The starting design is a 68-residue helical minibinder set against an NAD-dependent epimerase/dehydratase family protein from Micrococcales.

Target: MVRHRGASAGAPAVGSPGGARMKVLVIGGTGAFASRVTAACLASGDDVMVVSRGQRATPADQQAGQRTDRTTERTDAGRPGALTWLQADRATLASHQREVEAFAPDAVVDAICFDAAGARLLAQVSASARRVVLISTVDVYGEEVGAEPVTEEREPAPVTPYARGKLAAERTLLDAVGPRATIVRPSHMLGRGFRTAGLWGRTEHVVARLCAGRPVAVLDGGRGVITPVWAGDVAAWVQASLTAPRADGEVVNAVGGEITTMRRYLEAIAAHLGVTPRLLPVPSTVVRDALGTAAQFAFHRPYSCAKAVRLLGHEPAGTLASMVAETVDAMPVRRLGVDTDLPPELLAADAAEDAIAEVVDRQARELAVVLAANDPR

Starting binder: MKKVSKETKDKMLEFAKEMGLTSASEVFSYPPDYKQFLKDKFVEFGLKEEDFGSFIVFLAELHRKNNR

Structure prediction before any mutation:
């Protein structure tokens, strides 16, 4: 195989004498993100083995709920790849090593590696692969990153158990497999299966409140900087990294091409819903004091995808409007109305937001009285 | 919100300490695959999967108690 060894990203597995398709193992390949990698590899003619614990639907099953035909079959020259299911708990993958070895993956993608032990297991099952891709996170950079776009040269400073585990996984994998590893650090992902960000995390909460015409609390008027990324762009960068020699041993931020603000983000959601948002500013210092590390939007999150574009050749296609549209349209609470469709665990956050709105409204009334009563000389 | 036994709440507290979880909003801030990982660990710890929503409510109550 001598075709397309250069820096050109997205080089397909076509045009080579002998026509060998890639074999790709996708650990967590039916999950919210990695199902996109599975689908993209199959569409490119790769054979894909997915590892998942339960009887979750394949990407094709998720689309149609059917399994009646060869809908991925196109032509003899463009034949889609075969999908194999390895039903296994990730923790027990070692007991399935014979099946993985028989498949002999050329590349492995792991979306559900959360610690050093997971990365050791990943390395163990990846012996045949020339590329091992770990999905990490920009959260490894920590909270106090400033307003300048963060690049991969920034020293990690993880704060949460999630971020610490991912950084440990990165280091373990790089130590074990060296230049075969590529570390992909996504930002806040948007798209089908994801949730919009708000004060209480990434839930249906923000969309439900906007649909009902209820106020949404925003830190410091929404001046917090964020870099949402389309999950399709992350998958495209992952797929490109499977064959890109310039990805050898590299770490890339898989982040959106637009650094924006929480205010613009919430306004884009409201615009898509056809509503005028009622945004209530809350001081981030108060929220940080009350919530500690859970105040994730009290810190700027400006990230750069420049390295991913340069090494992998994929320009991010997601726009704020398009990402919001895809995310919101797939949510179960897109209807206007009461919040009766919220899961029970979100009701406490919803009640807390109503209480915050009352405090903010009372504060505004009290300030108005003070200001009106005092003559500025 | 569905009540759970005191024995179950005590086990939920042990799990929260083991995983380093301190609030409901923290869990909601994690990506879907990590939420599923936490749920899987919750079951591995000996708690019922159906009680994971009650665990989120428990974390919110724990956060309020620790910050009063």
């Amino acid at each position: 195989m001598v075709r397309h060894r250069g820096a050109s990203a997205g080089a397909p597995a076509v045009g080579s004498p002998g026509g060998a398709r890639m074999k790709v193992l996708v650990i967590g390949g039916t999950g919210a993100f990695a199902s996109r990698v599975t689908a993209a590899c199959l569409a490119s003619g790769d054979d894909v083995m997915v590892v998942s614990r339960g009887q979750r639907a394949t990407p094709a099953d998720q689309q149609a709920g059917q399994r009646t035909d060869r809908t991925t079959e196109r032509t003899d020259a463009g034949r889609p790849g075969a999908l194999t299911w390895l039903q296994a708990d990730r923790a027990t993958l070692a007991s399935h090593q014979r099946e993985v070895e028989a498949f002999a993956p050329d590349a492995v993608v792991d979306a559900i590696c959360f610690d050093a032990a997971g990365a050791r297991l990943l390395a163990q099952v990846s012996a045949s692969a020339r590329r091992v891709v770990l999905i990490s996170t920009v959260d490894v950079y920590g909270e106090e990153v400033g307003a300048e776009p963060v690049t991969e040269e920034r020293e990690p400073a993880p704060v949460t158990p999630y971020a610490r585990g991912k950084l440990a996984a990165e280091r373990t994998l790089l130590d074990a497999v060296g230049p075969r590893a590529t570390i992909v650090r996504p930002s806040h992902m948007l798209g089908r299966g994801f949730r919009t960000a708000g004060l209480w995390g990434r839930t249906e909460h923000v969309v439900a409140r906007l649909c009902a015409g209820r106020p949404v609390a925003v830190l410091d008027g929404g001046r917090g900087v964020i870099t949402p990324v389309w999950a399709g762009d992350v998958a495209a960068w992952v797929q490109a990294s499977l064959t890109a020699p310039r990805a050898d041993g590299e770490v890339v931020n898989a982040v959106g091409g637009e650094i924006t603000t929480m205010r613009r983000y919430l306004e884009a959601i409201a615009a898509h819903l056809g509503v005028t948002p009622r945004l209530l500013p809350v001081p981030s210092t108060v929220v940080r004091d009350a919530l500690g590390t859970a105040a994730q939007f009290a810190f700027h999150r400006p990230y750069s995808c420049a390295k991913a574009v340069r090494l992998l050749g994929h320009e991010p296609a997601g726009t704020l409007a398009s990402m919001v549209a895809e995310t919101v349209d797939a949510m179960p609470v897109r209807r206007l109305g009461v919040d009766t469709d919220l899961p029970p665990e979100l009701l406490a956050a919803d009640a807390a937001e109503d209480a915050i709105a009352e405090v903010v409204d009372r504060q505004a009334r009290e300030l108005a009285v003070v200001l009106a009563a005092n003559d500025p000389r | 919100m569905k009540k759970v036994s005191k024995e179950t709440k005590d086990k939920m507290l042990e799990f929260a300490k083991e995983m380093g979880l301190t609030s409901a909003s923290e869990v909601f801030s994690y990506p879907p695959d990590y939420k599923q990982f936490l749920k899987d660990k919750f079951v591995e710890f000996g708690l019922k999967e159906e009680d994971f929503g009650s665990f989120i409510v428990f974390l919110a109550e724990l956060h309020r108690k620790n910050n009063r």

The binder's third helix lies across target Ile112, Phe114 and Tyr162, and its Asp40 forms a salt bridge with target Arg53. The preceding loop also rests on Tyr162, while the second and fourth helices reach target Arg202 and Leu291, respectively. All structures and binding effects here are computed, and none has been tested experimentally.

## Candidate 1: Asp33 to Glu

Binder Asp33, in the third helix, rests against target Ile112. Carrying Glu here, the binder is predicted to bind better than the running best, so far the starting design. Glu33 keeps that contact and adds target Phe114, probably because its extra methylene extends its reach. The mutation is kept.

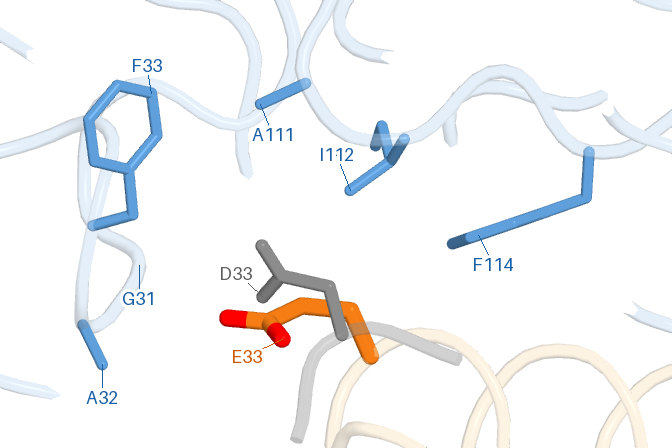
Asp33 to Glu near target Ile112 and Phe114, with the old side chain gray, the new one orange and target residues blue. These views use one predicted model apiece and draw its polar contacts as dashes; the description keeps to bonds found in a majority of the models.

## Candidate 2: Leu21 to Ile, Ser25 to Asp

Binder Leu21, in a loop, grazes target Pro161, and Ser25, in the second helix, sits against target Ala294. Carrying Ile21 and Asp25, the binder is impaired in predicted binding relative to the running best. Ile21 remains peripheral, while Asp25 now meets target Leu291. A carboxylate may suit that nonpolar neighbor poorly, but the two effects cannot be separated. Both mutations are dropped.

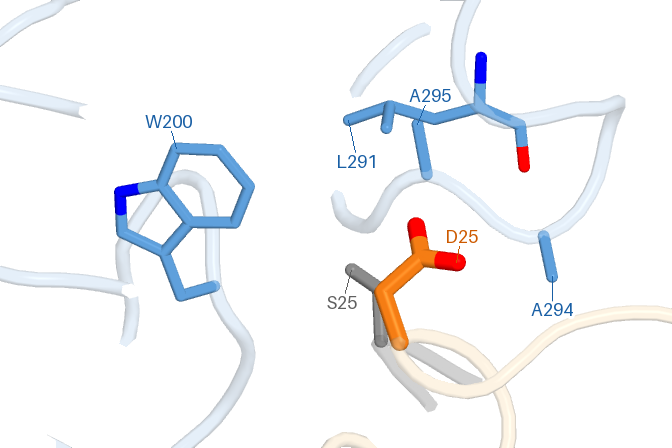
Ser25 to Asp, with target Trp200, Leu291 and Ala294.

## Candidate 3: His63 to Leu

Binder His63, in the fourth helix, leans on target Leu291 and hydrogen-bonds to the backbone of target Ala290. The binder bearing Leu63 is expected to engage the target less tightly than the running best does. Leucine preserves the packing but cannot make the hydrogen bond, and although binder Asn67 takes it over, that apparently does not compensate. His63 stays.

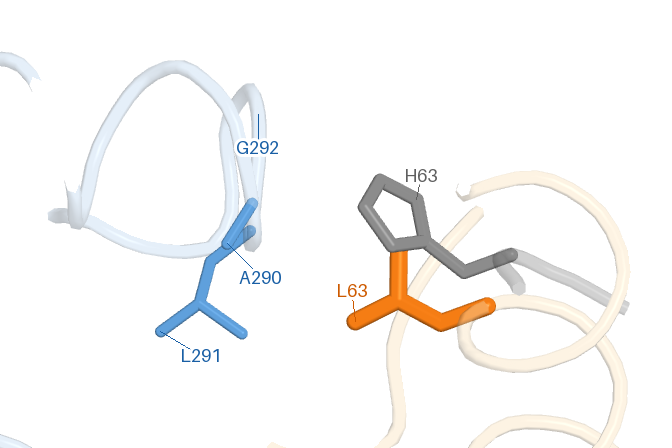
His63 to Leu, with target Ala290, Leu291 and Gly292.

## Candidate 4: Phe28 to Gln, Tyr30 to Arg

Binder Phe28, in the second helix, touches target Glu345, and loop residue Tyr30 lies against target Thr160 and Tyr162. Gln28 and Arg30, when placed in the running best, favorably shift computed binding. Gln28 has no stable partner, whereas Arg30 stays on Tyr162, hydrogen-bonds to Thr160 and forms a salt bridge with target Asp139. Those polar contacts may help, but so may replacing Phe28. Both mutations carry forward.

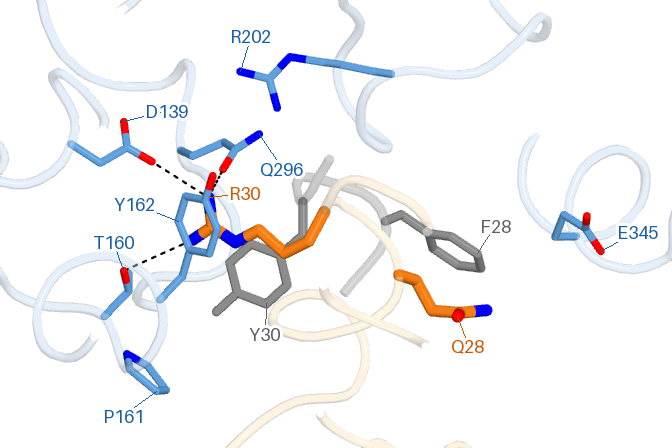
Tyr30 to Arg and Phe28 to Gln, with target Asp139, Thr160, Tyr162 and Glu345.

## Candidate 5: Tyr34 to Leu

Binder Tyr34, in the third helix, contacts two target aromatics, Phe114 and Tyr162. According to the prediction, the Leu34 variant binds far worse than the running best. Leucine touches both, but presumably fits them less well than a flat ring. Binder Arg30 also loses its bond to target Thr160, and binder Lys41 a salt bridge to target Asp115, though Glu33 gains a bond to the target Ala32 backbone. Tyr34 stays.

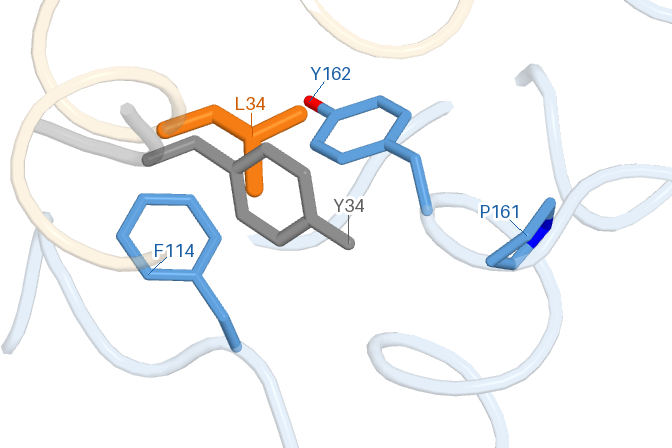
Tyr34 to Leu, with target Phe114, Pro161 and Tyr162.

## Candidate 6: Glu26 to Asp

Binder Glu26, in the second helix, lies against target Pro161. With Asp26 included, the binder is expected to outbind the running best. The shorter acid keeps the same contact, while binder Arg30 loses its polar links to target Asp139 and Thr160, so the contacts do not explain the gain. Asp26 is kept.

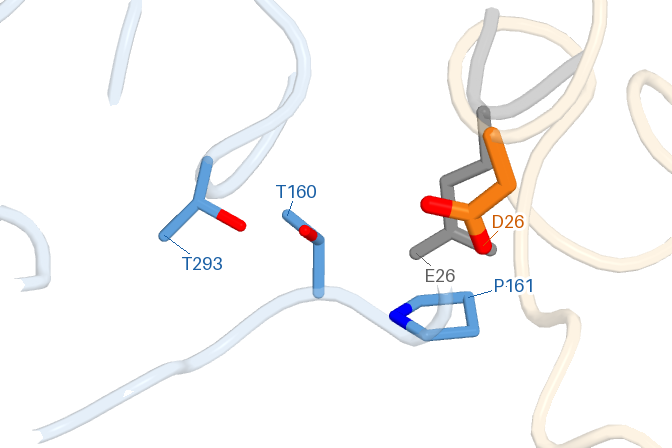
Glu26 to Asp, with target Thr160, Pro161 and Thr293.

## Candidate 7: Tyr34 to Ser

This mutation puts a small polar residue where binder Tyr34 meets target Phe114 and Tyr162. Carrying Ser34, the binder is predicted to bind worse than the running best. Serine still touches both, but the binder shifts, gaining contacts at target Arg202, Thr203 and Ala32 while its Leu21, Glu33 and Gln36 each lose one. It probably resettles for want of the ring. The mutation is discarded.

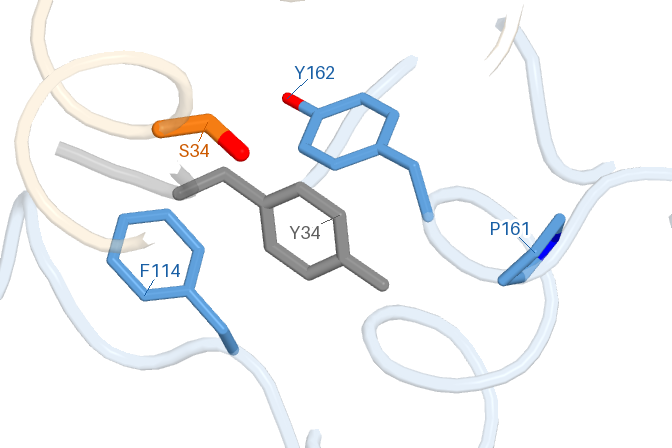
Tyr34 to Ser, with target Phe114, Pro161 and Tyr162.

## Candidate 8: Arg30 to Ala, Lys41 to Arg

Binder Arg30 now simply rests on target Tyr162, and Lys41, in the third helix, brushes target Asp115. Carrying Ala30 and Arg41, the binder is essentially unchanged from the running best in modeled binding. Alanine still reaches Tyr162, and Arg41 only skims target Ala91, which suggests that a long side chain at 30 is dispensable here. Neither mutation is adopted.

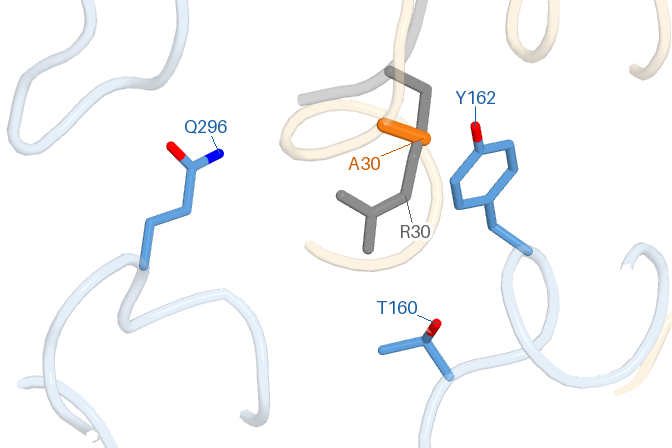
Arg30 to Ala, with target Thr160, Tyr162 and Gln296.

## Candidate 9: Met19 to Leu

Binder Met19, in the first helix, hardly reaches target Pro161. The binder bearing Leu19 is predicted to engage the target about as tightly as the running best does. Leucine is similarly marginal, which likely explains the tolerance, although binder His63 gains a hydrogen bond to the target Asp289 backbone. Met19 stays.

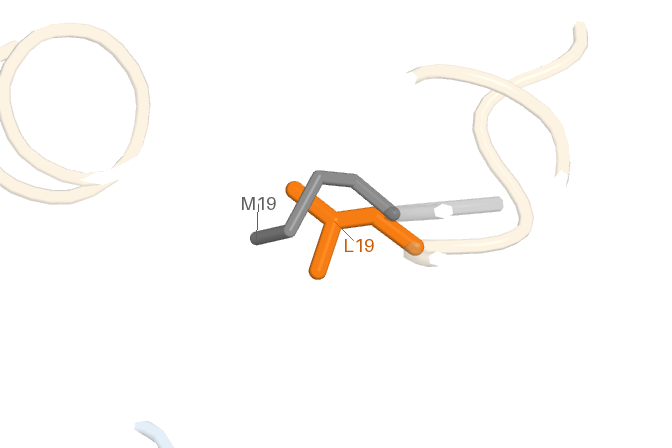
Met19 to Leu, with no target residue close enough to draw.

## Candidate 10: Tyr34 to Leu, Phe37 to Tyr

Binder Tyr34 contacts target Phe114 and Tyr162, while Phe37, a helical turn along, covers target Phe114 and Asp115. Placed in the running best, Leu34 and Tyr37 shift computed binding sharply for the worse. Both keep their partners, and Tyr37 adds a hydrogen bond to Asp115. Leu34 was already very costly alone and probably accounts for the drop, leaving Tyr37's own effect unknown. Neither is kept.

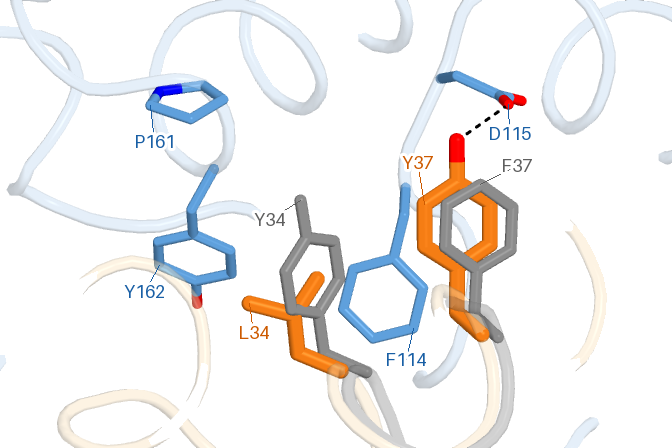
Tyr34 to Leu and Phe37 to Tyr, with target Phe114, Asp115 and Tyr162.

## Candidate 11: Tyr34 to Arg

Here a long, positive side chain replaces binder Tyr34 against target Phe114 and Tyr162. According to the prediction, this variant binds far worse than the running best. Arginine retains both contacts and can in principle stack on aromatic rings, but partly burying its charge may cost more than stacking returns. It is set aside.

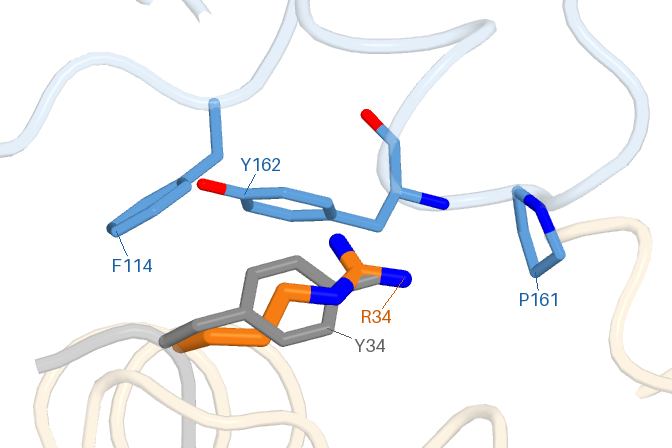
Tyr34 to Arg, with target Phe114, Pro161 and Tyr162.

## Candidate 12: Glu33 to Trp, His63 to Trp

Binder Glu33 lies on target Ile112 and Phe114, and His63 now both touches target Leu291 and bonds to its backbone. With both tryptophans included, the binder is expected to underperform the running best. Trp33 adds target Phe194, while Trp63 adds target Gly292 and bonds instead to the target Asp289 backbone. Binder Gln36, however, leaves target Arg53. Bulk at either position may disturb the seating, and both mutations are dropped.

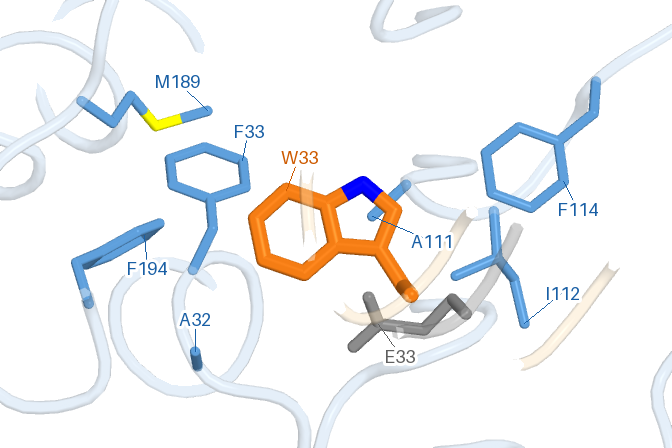
Glu33 to Trp, with target Ile112, Phe114 and Phe194.

## Candidate 13: Glu33 to Arg

This mutation reverses the charge where binder Glu33 meets target Ile112 and Phe114. Carrying Arg33, the binder is predicted to bind much like the running best. Both contacts persist despite the like charge of nearby target Arg56, and binder Arg30 regains contact with target Thr160. A long aliphatic stem thus seems to matter more than the sign of the charge. Glu33 stays.

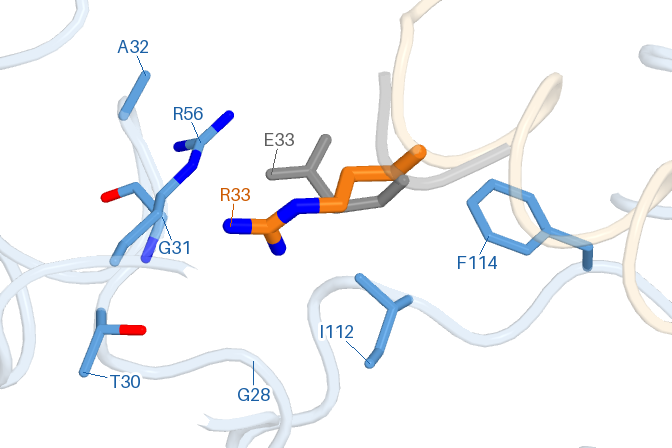
Glu33 to Arg, with target Arg56, Ile112 and Phe114.

## Candidate 14: Tyr34 to Glu

An acid now takes the place of binder Tyr34 beside target Phe114 and Tyr162. Carrying Glu34, the binder is greatly impaired in modeled binding relative to the running best. Glutamate touches both residues, hydrogen-bonds to Tyr162 and forms a salt bridge with target Lys166. Yet the binder moves, pulling its Leu21 and Asp26 off target Pro161 and its Pro31 off Tyr162. Polar bonds apparently cannot replace the ring, and Tyr34 stays.

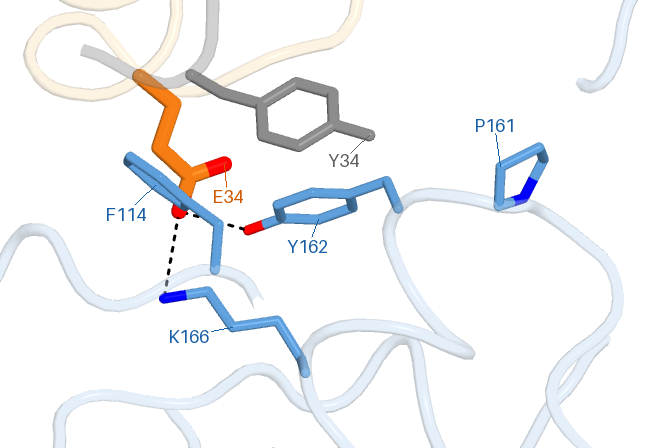
Tyr34 to Glu, with target Phe114, Tyr162 and Lys166.

## Candidate 15: Phe37 to Val

Binder Phe37 spans target Phe114 and Asp115. The binder bearing Val37 is expected to engage the target less tightly than the running best does. Valine meets target Ile112 and Phe114 as the binder repositions, with its Leu21 and Asp26 leaving target Pro161 and its Glu33 leaving Phe114. The small, branched side chain probably cannot fill the ring's space. Phe37 is retained.

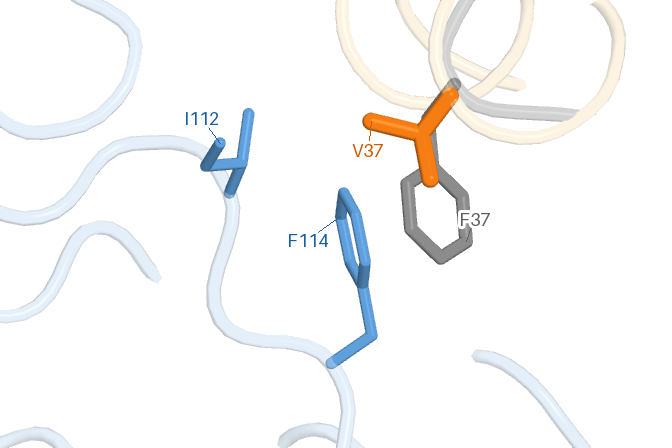
Phe37 to Val, with target Ile112 and Phe114 and the old binder laid onto the new pose.

## Candidate 16: Ser29 to Glu, Lys41 to Arg

Binder Ser29, in the second helix, hydrogen-bonds through its backbone to target Arg202, while Lys41 grazes target Asp115. Glu29 and Arg41, placed in the running best, leave predicted binding about where it was. Glu29 loses the bond and only brushes target Arg202 and Gln296, and Arg41 skims target Ala91. Both positions appear peripheral, and neither mutation is kept.

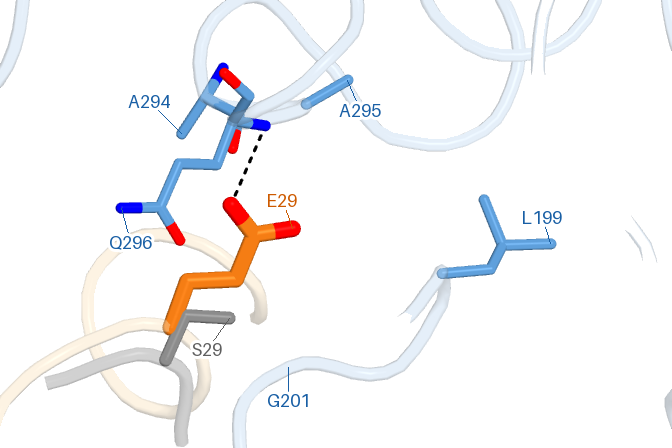
Ser29 to Glu, with target Gly201, Ala294 and Gln296.

## The final design

The best design overall is candidate 6, combining Glu26 to Asp, Phe28 to Gln, Tyr30 to Arg and Asp33 to Glu. It is predicted to bind far better than the start, with a confidently modeled interface.

Final binder: MKKVSKETKDKMLEFAKEMGLTSASDVQSRPPEYKQFLKDKFVEFGLKEEDFGSFIVFLAELHRKNNR

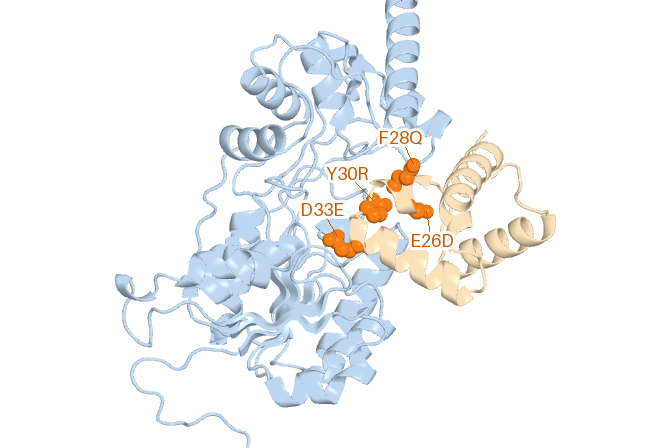
The final complex, with the target pale blue, the binder pale orange and side chains that differ from the start as orange spheres.

## What this target wants

The predictions favor a binder whose third helix presents aromatic rings to the target: Tyr34 against Phe114 and Tyr162, and Phe37 against Phe114. Binder position 33 does best with a long, flexible side chain of either charge that reaches target Ile112 and Phe114. Around this core, the models prefer Asp over Glu at binder position 26, His over Leu at 63, and Gln28 with Arg30 over the original aromatic pair. Binder positions 19, 29, 30 and 41 appear tolerant.

The predictions argue against shrinking Phe37 to Val, combining Ile21 with Asp25, or placing tryptophans at both 33 and 63. Above all, they disfavor aliphatic, small or charged replacements for Tyr34, even those that add a hydrogen bond or salt bridge.